A minibinder against 4-hydroxybenzoyl-CoA thioesterase

The binder covers the edge of a beta strand and a neighbouring, partly aromatic helix on 4-hydroxybenzoyl-CoA thioesterase from Planctomycetota. The first strand of this 63-residue minibinder pairs with the target's strand, while its helix lies against the target's helix. All structures and outcomes here are computed, and no binding has been measured.

Target sequence: MSCTFKTTRRVEFHETDMAGIVHFANFYKYMEQAEHEYFRSLGLTIVDKQADGSIIGWPRVSAQCSFESPAYYGDLLEIRLNIERIGVKSLTMEYDLWRGKTKIARGRMKTVCCQFTHGSPMQSIAIPEWMLLKFEASMDQAE

Starting binder: GKKYRLKAFYYYDMDDNEVMVKIKAYDAETGELEKTVKRYYDADEISSPQDAFEKAYAKLDLN

Modelled complex:
């Protein structure tokens, strides 16, 4: 019930081993996809070009995943994303992956709001207020 | 074969431009930690966390 964002994904054949079981690294891709879809649902992108030519991006600084049950080719996974914490410069998100009533995996990722201009290293920045407001509004409307 | 439960961790150090990956394999029946791989990569060689995990998993050698 209480999740910030929810999406689904069908497991494809090339994501599974010879036993039809999803290789664990692909769960990371599923979580990344959910994050991208969440940003898009807010009218955001994870690579946002500014008027001055600089880019706001969201590199991942940490990630972990626990695998509780196997997922198989053809499974329809429900991916529930919750914002665990909004920091000054970072987002920490939790992911719960389900097949029906079966818990498949739980993940956690931290990303940092960064700005760079072409030819310069990225610098972490405070989350712009206009983005922060969108994240907060989506959490207030979570069911 | 023997069944394992995995825990996988990814960390990106932006200052050093370095990715660290750690994968732990626990015996699914006893819960005991049996194997660990920890790898460091130049972040320029890693396209995604998935890519890093695949590279590190190849070193874990679960039989």
């Amino acid at each position: 019930m209480s999740c910030t964002f929810k999406t689904t994904r069908r497991v494809e054949f090339h994501e599974t081993d010879m036993a039809g079981i999803v290789h664990f690294a692909n769960f990371y891709k599923y979580m990344e996809q959910a994050e991208h879809e969440y940003f898009r649902s807010l009218g955001l992108t994870i690579v946002d070009k500014q008027a001055d030519g600089s880019i706001i991006g969201w590199p991942r600084v940490s990630a972990q995943c626990s695998f509780e049950s196997p997922a198989y080719y053809g499974d329809l996974l429900e991916i529930r994303l919750n914002i665990e914490r909004i920091g000054v410069k970072s987002l920490t998100m939790e992911y719960d992956l389900w097949r029906g009533k079966t818990k498949i995996a739980r993940g956690r990722m931290k990303t940092v709001c960064c700005q760079f201009t072409h030819g310069s290293p990225m610098q972490s920045i405070a989350i712009p207020e206009w983005m922060l407001l969108k994240f907060e509004a989506s959490m207030d409307q979570a069911e | 074969g023997k069944k394992y439960r995995l825990k996988a961790f990814y960390y990106y150090d932006m200052d050093d431009n370095e990715v660290m990956v750690k994968i732990k394999a626990y015996d699914a029946e006893t819960g005991e930690l049996e194997k660990t791989v920890k790898r460091y990569y130049d972040a320029d060689e890693i396209s995604s966390p998935q890519d890093a995990f695949e590279k590190a998993y190849a070193k874990l050698d679960l039989n």

Each design is made from the best binder so far, called the parent, and compared with it.

Carrying S48A, the binder is predicted to bind like the parent. The loop serine only grazes target E32, and alanine has no lasting contact, so little seems to depend on this hydroxyl. The parent keeps S48.

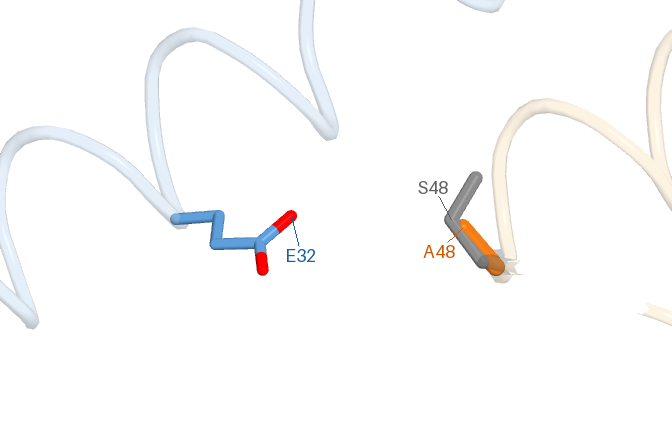
S48A beside target E32, with the old side chain gray, the new one orange and the target blue. These views use one predicted model apiece and draw its polar contacts as dashes; only those that persist from model to model count as bonds in the text.

After F53M, the predicted affinity for the target is higher. On the binder's helix, phenylalanine rests against target F24 and Y28. Methionine keeps both and adds target A25, while binder P49 gains a contact with target R60. A flexible hydrophobic chain may follow this surface better than a rigid ring. This design becomes the parent.

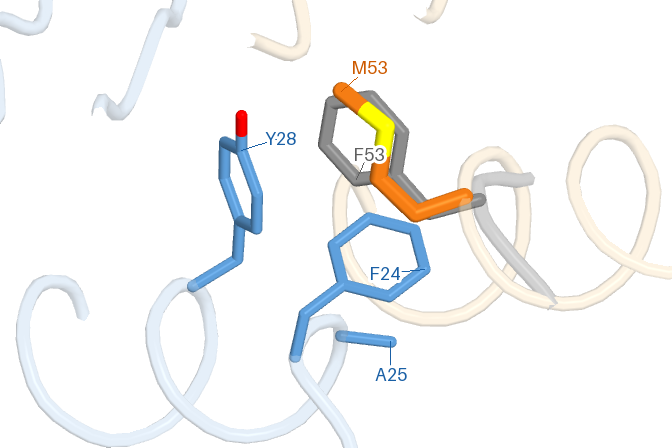
F53M with target F24, A25 and Y28.

The Y12W variant is built from the new parent and is modelled as neither stronger nor weaker. This strand position keeps its backbone hydrogen bond to target V61 and trades target R60 for M122, apparently an even exchange. Tyrosine stays.

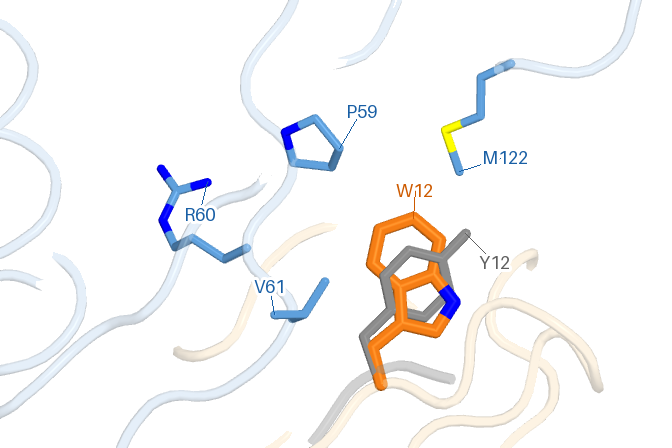
Y12W with target P59, R60, V61 and M122.

Modelling suggests that, upon P49I, the binder gains affinity. Both residues reach from the binder's helix to target Y28 and R60, so no new partner explains the gain, though isoleucine may fill the space more fully. P49I is carried forward.

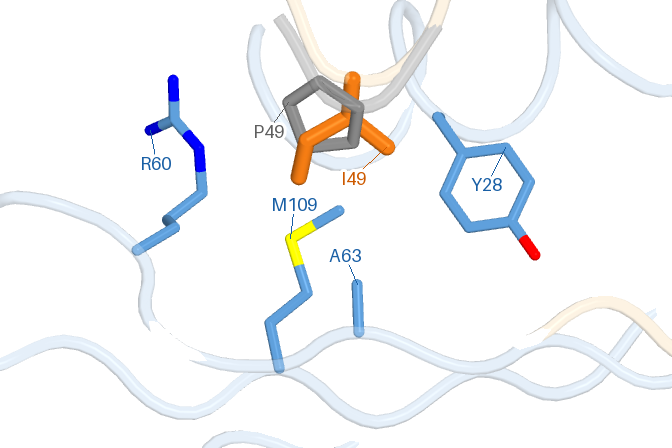
P49I with target Y28, R60, A63 and M109.

Carrying L6Q+Y11P+Q50N+E54D, the binder is predicted to bind far worse than the parent, and it cannot be placed reliably on the target. In the parent, L6 covers target F24 and F67, while Q50 and E54 meet target A25. Proline at position 11 could distort the pairing strand, but its effect cannot be separated from the others. The set is dropped.

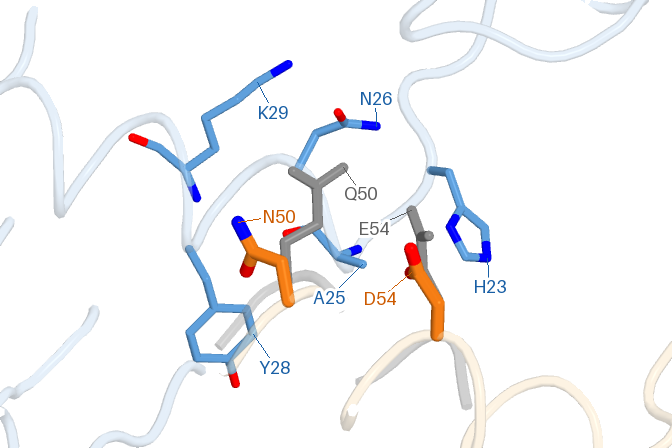
Q50N+E54D laid onto the parent's pose, with target H23, A25, N26, Y28 and K29.

After A8M, the computed affinity is much lower, and no convincing binding position emerges. The strand alanine is tucked against target F24 and Y28, with its backbone bonded to target Y28 and C65. A long side chain probably crowds this spot. A8 stays.

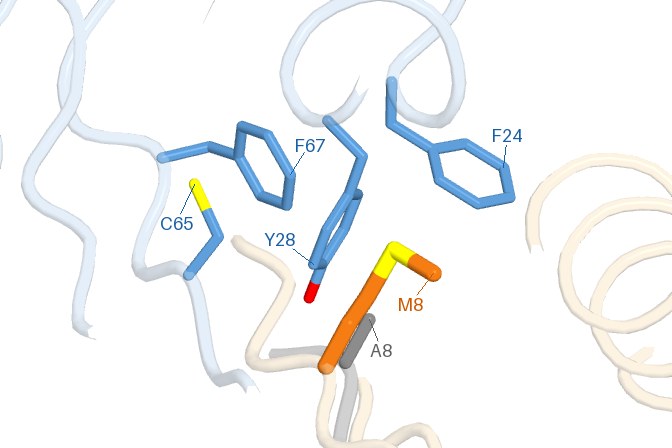
A8M with target F24, Y28, C65 and F67.

The L6R+K7Q+Y10F+Y12F variant is predicted to be by far the weaker binder and is discarded. The contacts do not explain this, since the strand stays paired and even gains hydrogen bonds to target S66 and F67. One possible cost is the charge that R6 brings beside target F24 and F67.

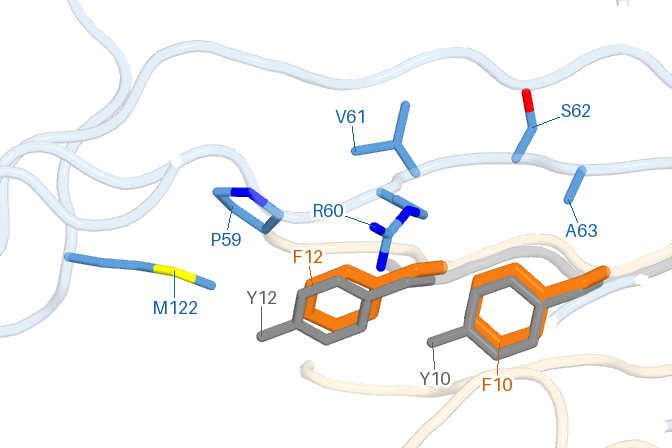
Y10F+Y12F with target P59, R60, V61, S62, A63 and M122.

Modelling suggests that, upon Y10F alone, the binder retains its affinity. Either ring lies over target S62 and A63, and the backbone bond to A63 persists. The hydroxyl looks dispensable, so its removal is unlikely to explain the previous loss by itself. The parent is unchanged.

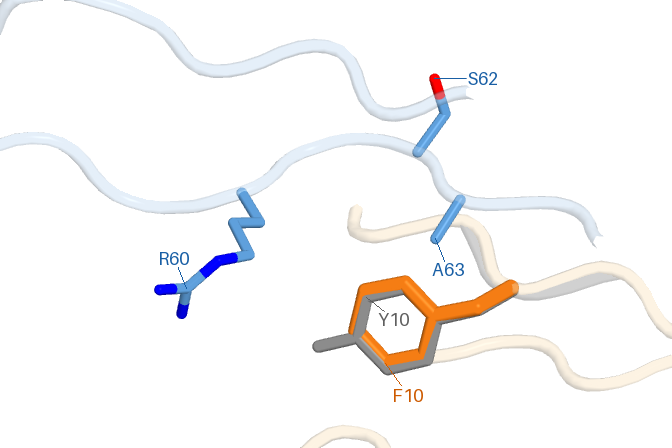
Y10F with target R60, S62 and A63.

Carrying K7V, the binder is expected to bind like the parent. The strand lysine only brushes target C65 and S66, and valine just skims C65, so neither appears to contribute much. The replacement is not kept.

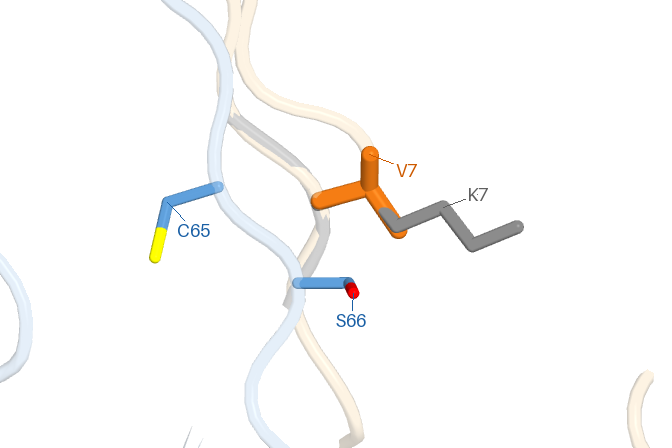
K7V with target C65 and S66.

After Y10R, the predicted affinity is much lower, and the binder's placement becomes uncertain. Tyrosine and phenylalanine both serve over target S62 and A63, which suggests that this site prefers an aromatic ring to a flexible, charged chain. The parent stands.

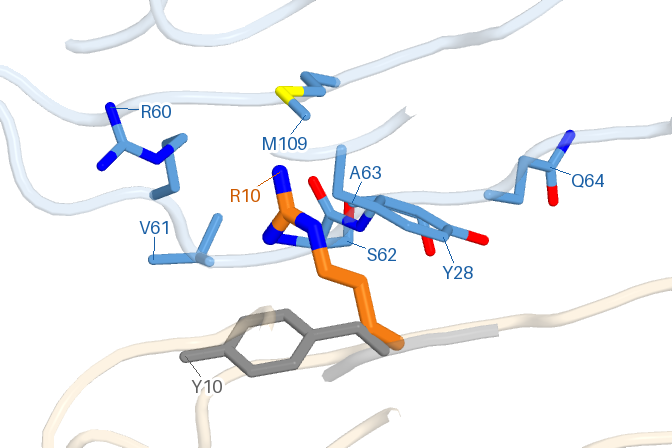
Y10R laid onto the parent's pose, with target Y28, R60 to Q64, and M109.

The Q50L variant is modelled as a much weaker binder and is set aside. On the binder's helix, glutamine touches target A25 and hydrogen-bonds to target N26. Leucine touches both, plus target K29, but cannot form the bond. Its branched, nonpolar bulk may sit poorly against these partly polar neighbours.

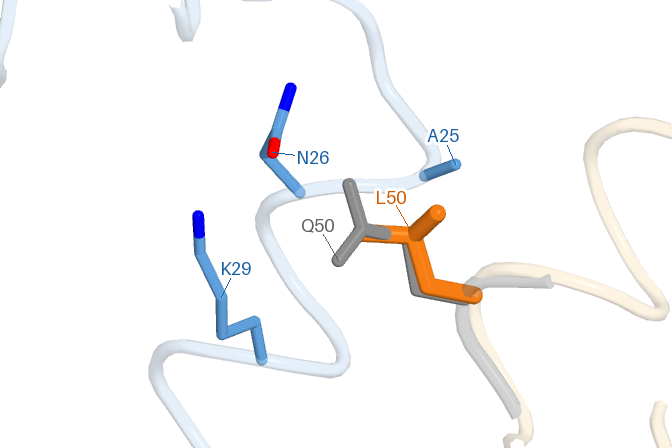
Q50L with target A25, N26 and K29.

Modelling suggests that F9M leaves the affinity about the same. Both side chains lean from the binder's strand onto target Q64, so this contact does not seem to need a ring. F9 stays.

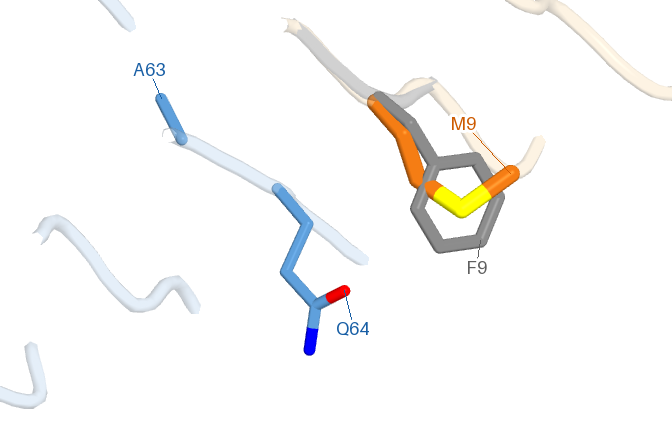
F9M with target A63 and Q64.

Carrying M14H, the binder is predicted to bind far worse. The loop methionine nestles against target V61, C114 and M122. Histidine exchanges these for a hydrogen bond to the backbone of target R60, and binder I49 loses target Y28 and R60. The new bond apparently cannot repay the lost hydrophobic packing. M14 is retained.

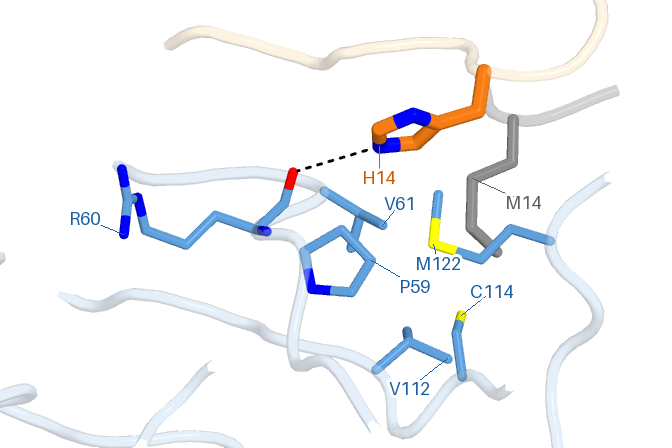
M14H with target P59, R60, V61, V112, C114 and M122.

After K7T+A8W+Q50Y+M53Q, the computed affinity is much lower. W8 extends to target M31, A63 and F67, but Q53 only skims the target helix that methionine covers, and binder I49 loses target R60. The bulky tryptophan may prop the helices apart, although no replacement is isolated here. None is kept.

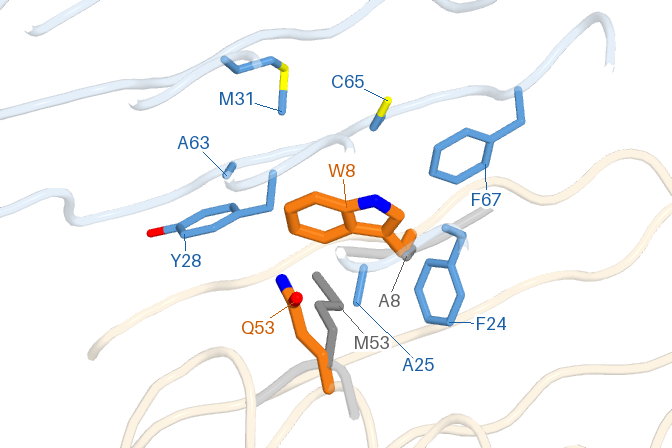
A8W+M53Q with target F24, A25, Y28, M31, A63, C65 and F67.

The Y12W+Q50A variant is predicted to be the stronger binder and becomes the parent. W12 adds target P59 to the contact with V61. A50 gives up the hydrogen bond to target N26 and sits against target A25 and K29, while binder L6 gains a backbone bond to target F67. Y12W alone is neutral in an earlier parent, which hints that alanine or the combination matters. The bond to target N26 is evidently not essential, so leucine's trouble at position 50 more likely involves its shape.

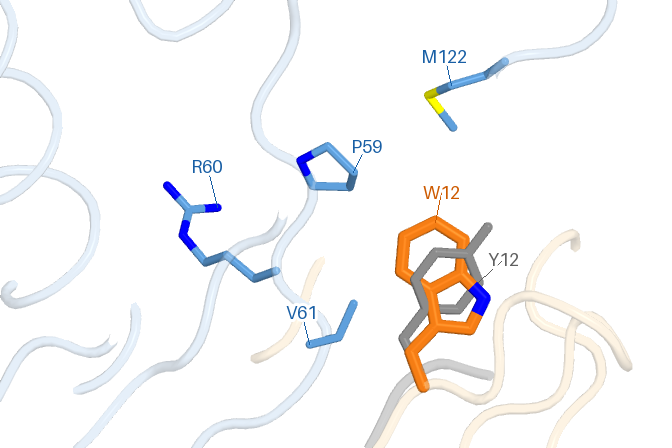
Y12W with target P59, R60, V61 and M122.

Modelling suggests that, upon A8S+D15E+A50Q+M53F, the binder loses affinity. S8 adds hydrogen bonds to target Y28 and C65, Q50 regains its bond to target N26, and loop position 15 still has no stable partner. Positions 53 and 54 both lose target A25. Reversing earlier replacements may be the cost, or a hydroxyl may suit position 8 poorly. The parent is kept.

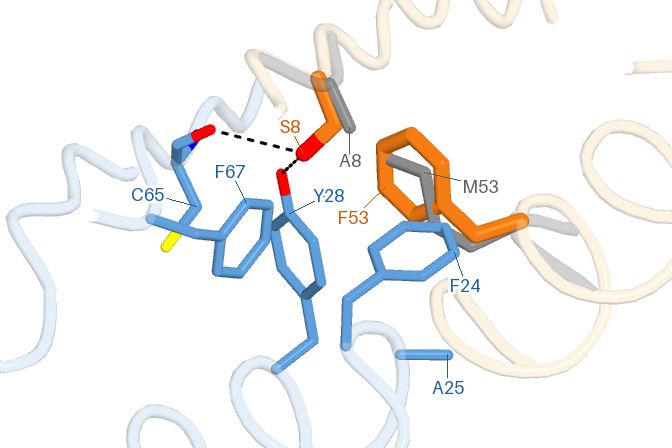
A8S+M53F with target F24, A25, Y28, C65 and F67.

Carrying K7Q+Y10F+E54R+Y57R, the binder is predicted to bind better than the parent. Q7 adds a hydrogen bond to target S66, and F10 preserves the backbone pairing with target A63. On the binder's helix, position 54 shifts from target A25 to H23, and R57 meets target H23 and F24 as tyrosine does. The gain cannot be assigned to any one replacement, and all are carried forward.

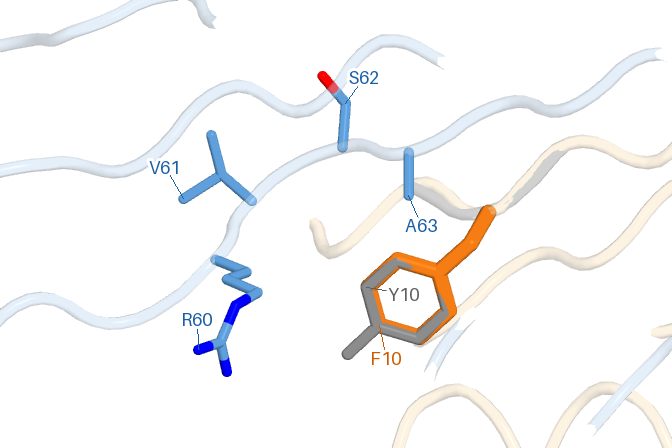
Y10F with target R60, V61, S62 and A63.

After Q7E+F10Y+I49L+M53L, the predicted affinity is much lower. E7 hydrogen-bonds to target Q64 as well as S66, Y10 stays paired, and L53 keeps methionine's partners, but L49 no longer reaches target R60. These modest changes hardly explain so large a loss, though the leucines may fit less closely. The set is dropped.

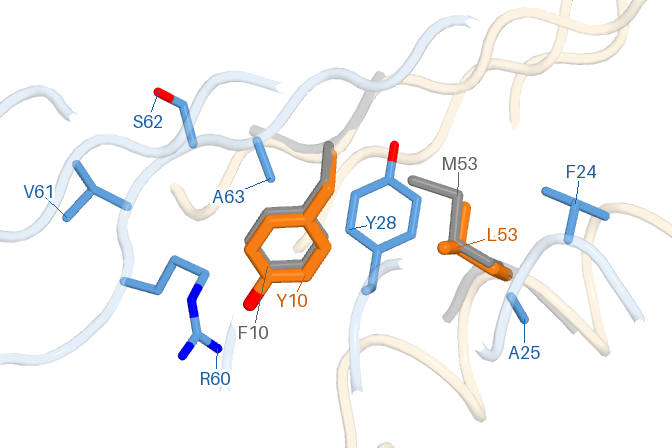
F10Y+M53L with target F24, A25, Y28 and R60 to A63.

The best design overall carries K7Q+Y10F+Y12W+P49I+Q50A+F53M+E54R+Y57R. It is predicted to bind far better than the starting binder, and its interface is modelled with confidence.

Final binder: GKKYRLQAFFYWDMDDNEVMVKIKAYDAETGELEKTVKRYYDADEISSIADAMRKARAKLDLN

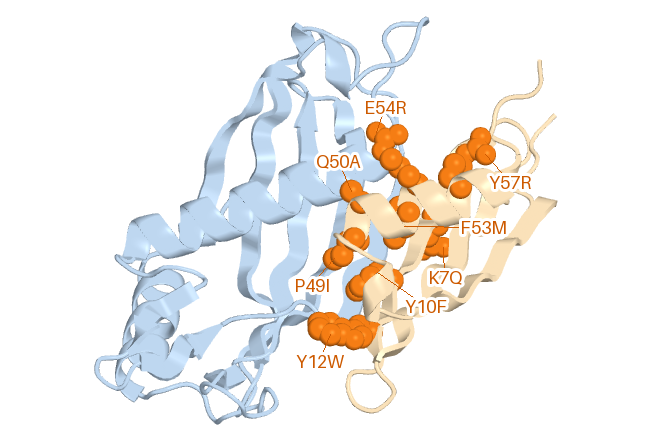
The final complex, with the target pale blue, the binder pale orange and side chains that differ from the start as orange spheres.

The predictions favor a binder strand whose backbone at positions 6, 8, 10 and 12 pairs with target F67, C65, A63 and V61. Along it they favor a small alanine at 8 and aromatic rings at 10 and 12, followed by a hydrophobic methionine at loop position 14. Positions 7 and 9 are more tolerant. On the binder's helix they favor isoleucine at 49 against target Y28 and R60, and methionine at 53 across target F24, A25 and Y28. Alanine at 50, glutamine at 7 and arginines at 54 and 57 are supported only in combinations.

The predictions argue against bulk at 8, arginine at 10, histidine at 14 and leucine at 50. Less certainly, they also disfavor polar residues at 6, proline in the pairing strand and leucines at 49 and 53. On this surface, extra hydrogen bonds appear to be a poor substitute for closely fitting hydrophobic side chains.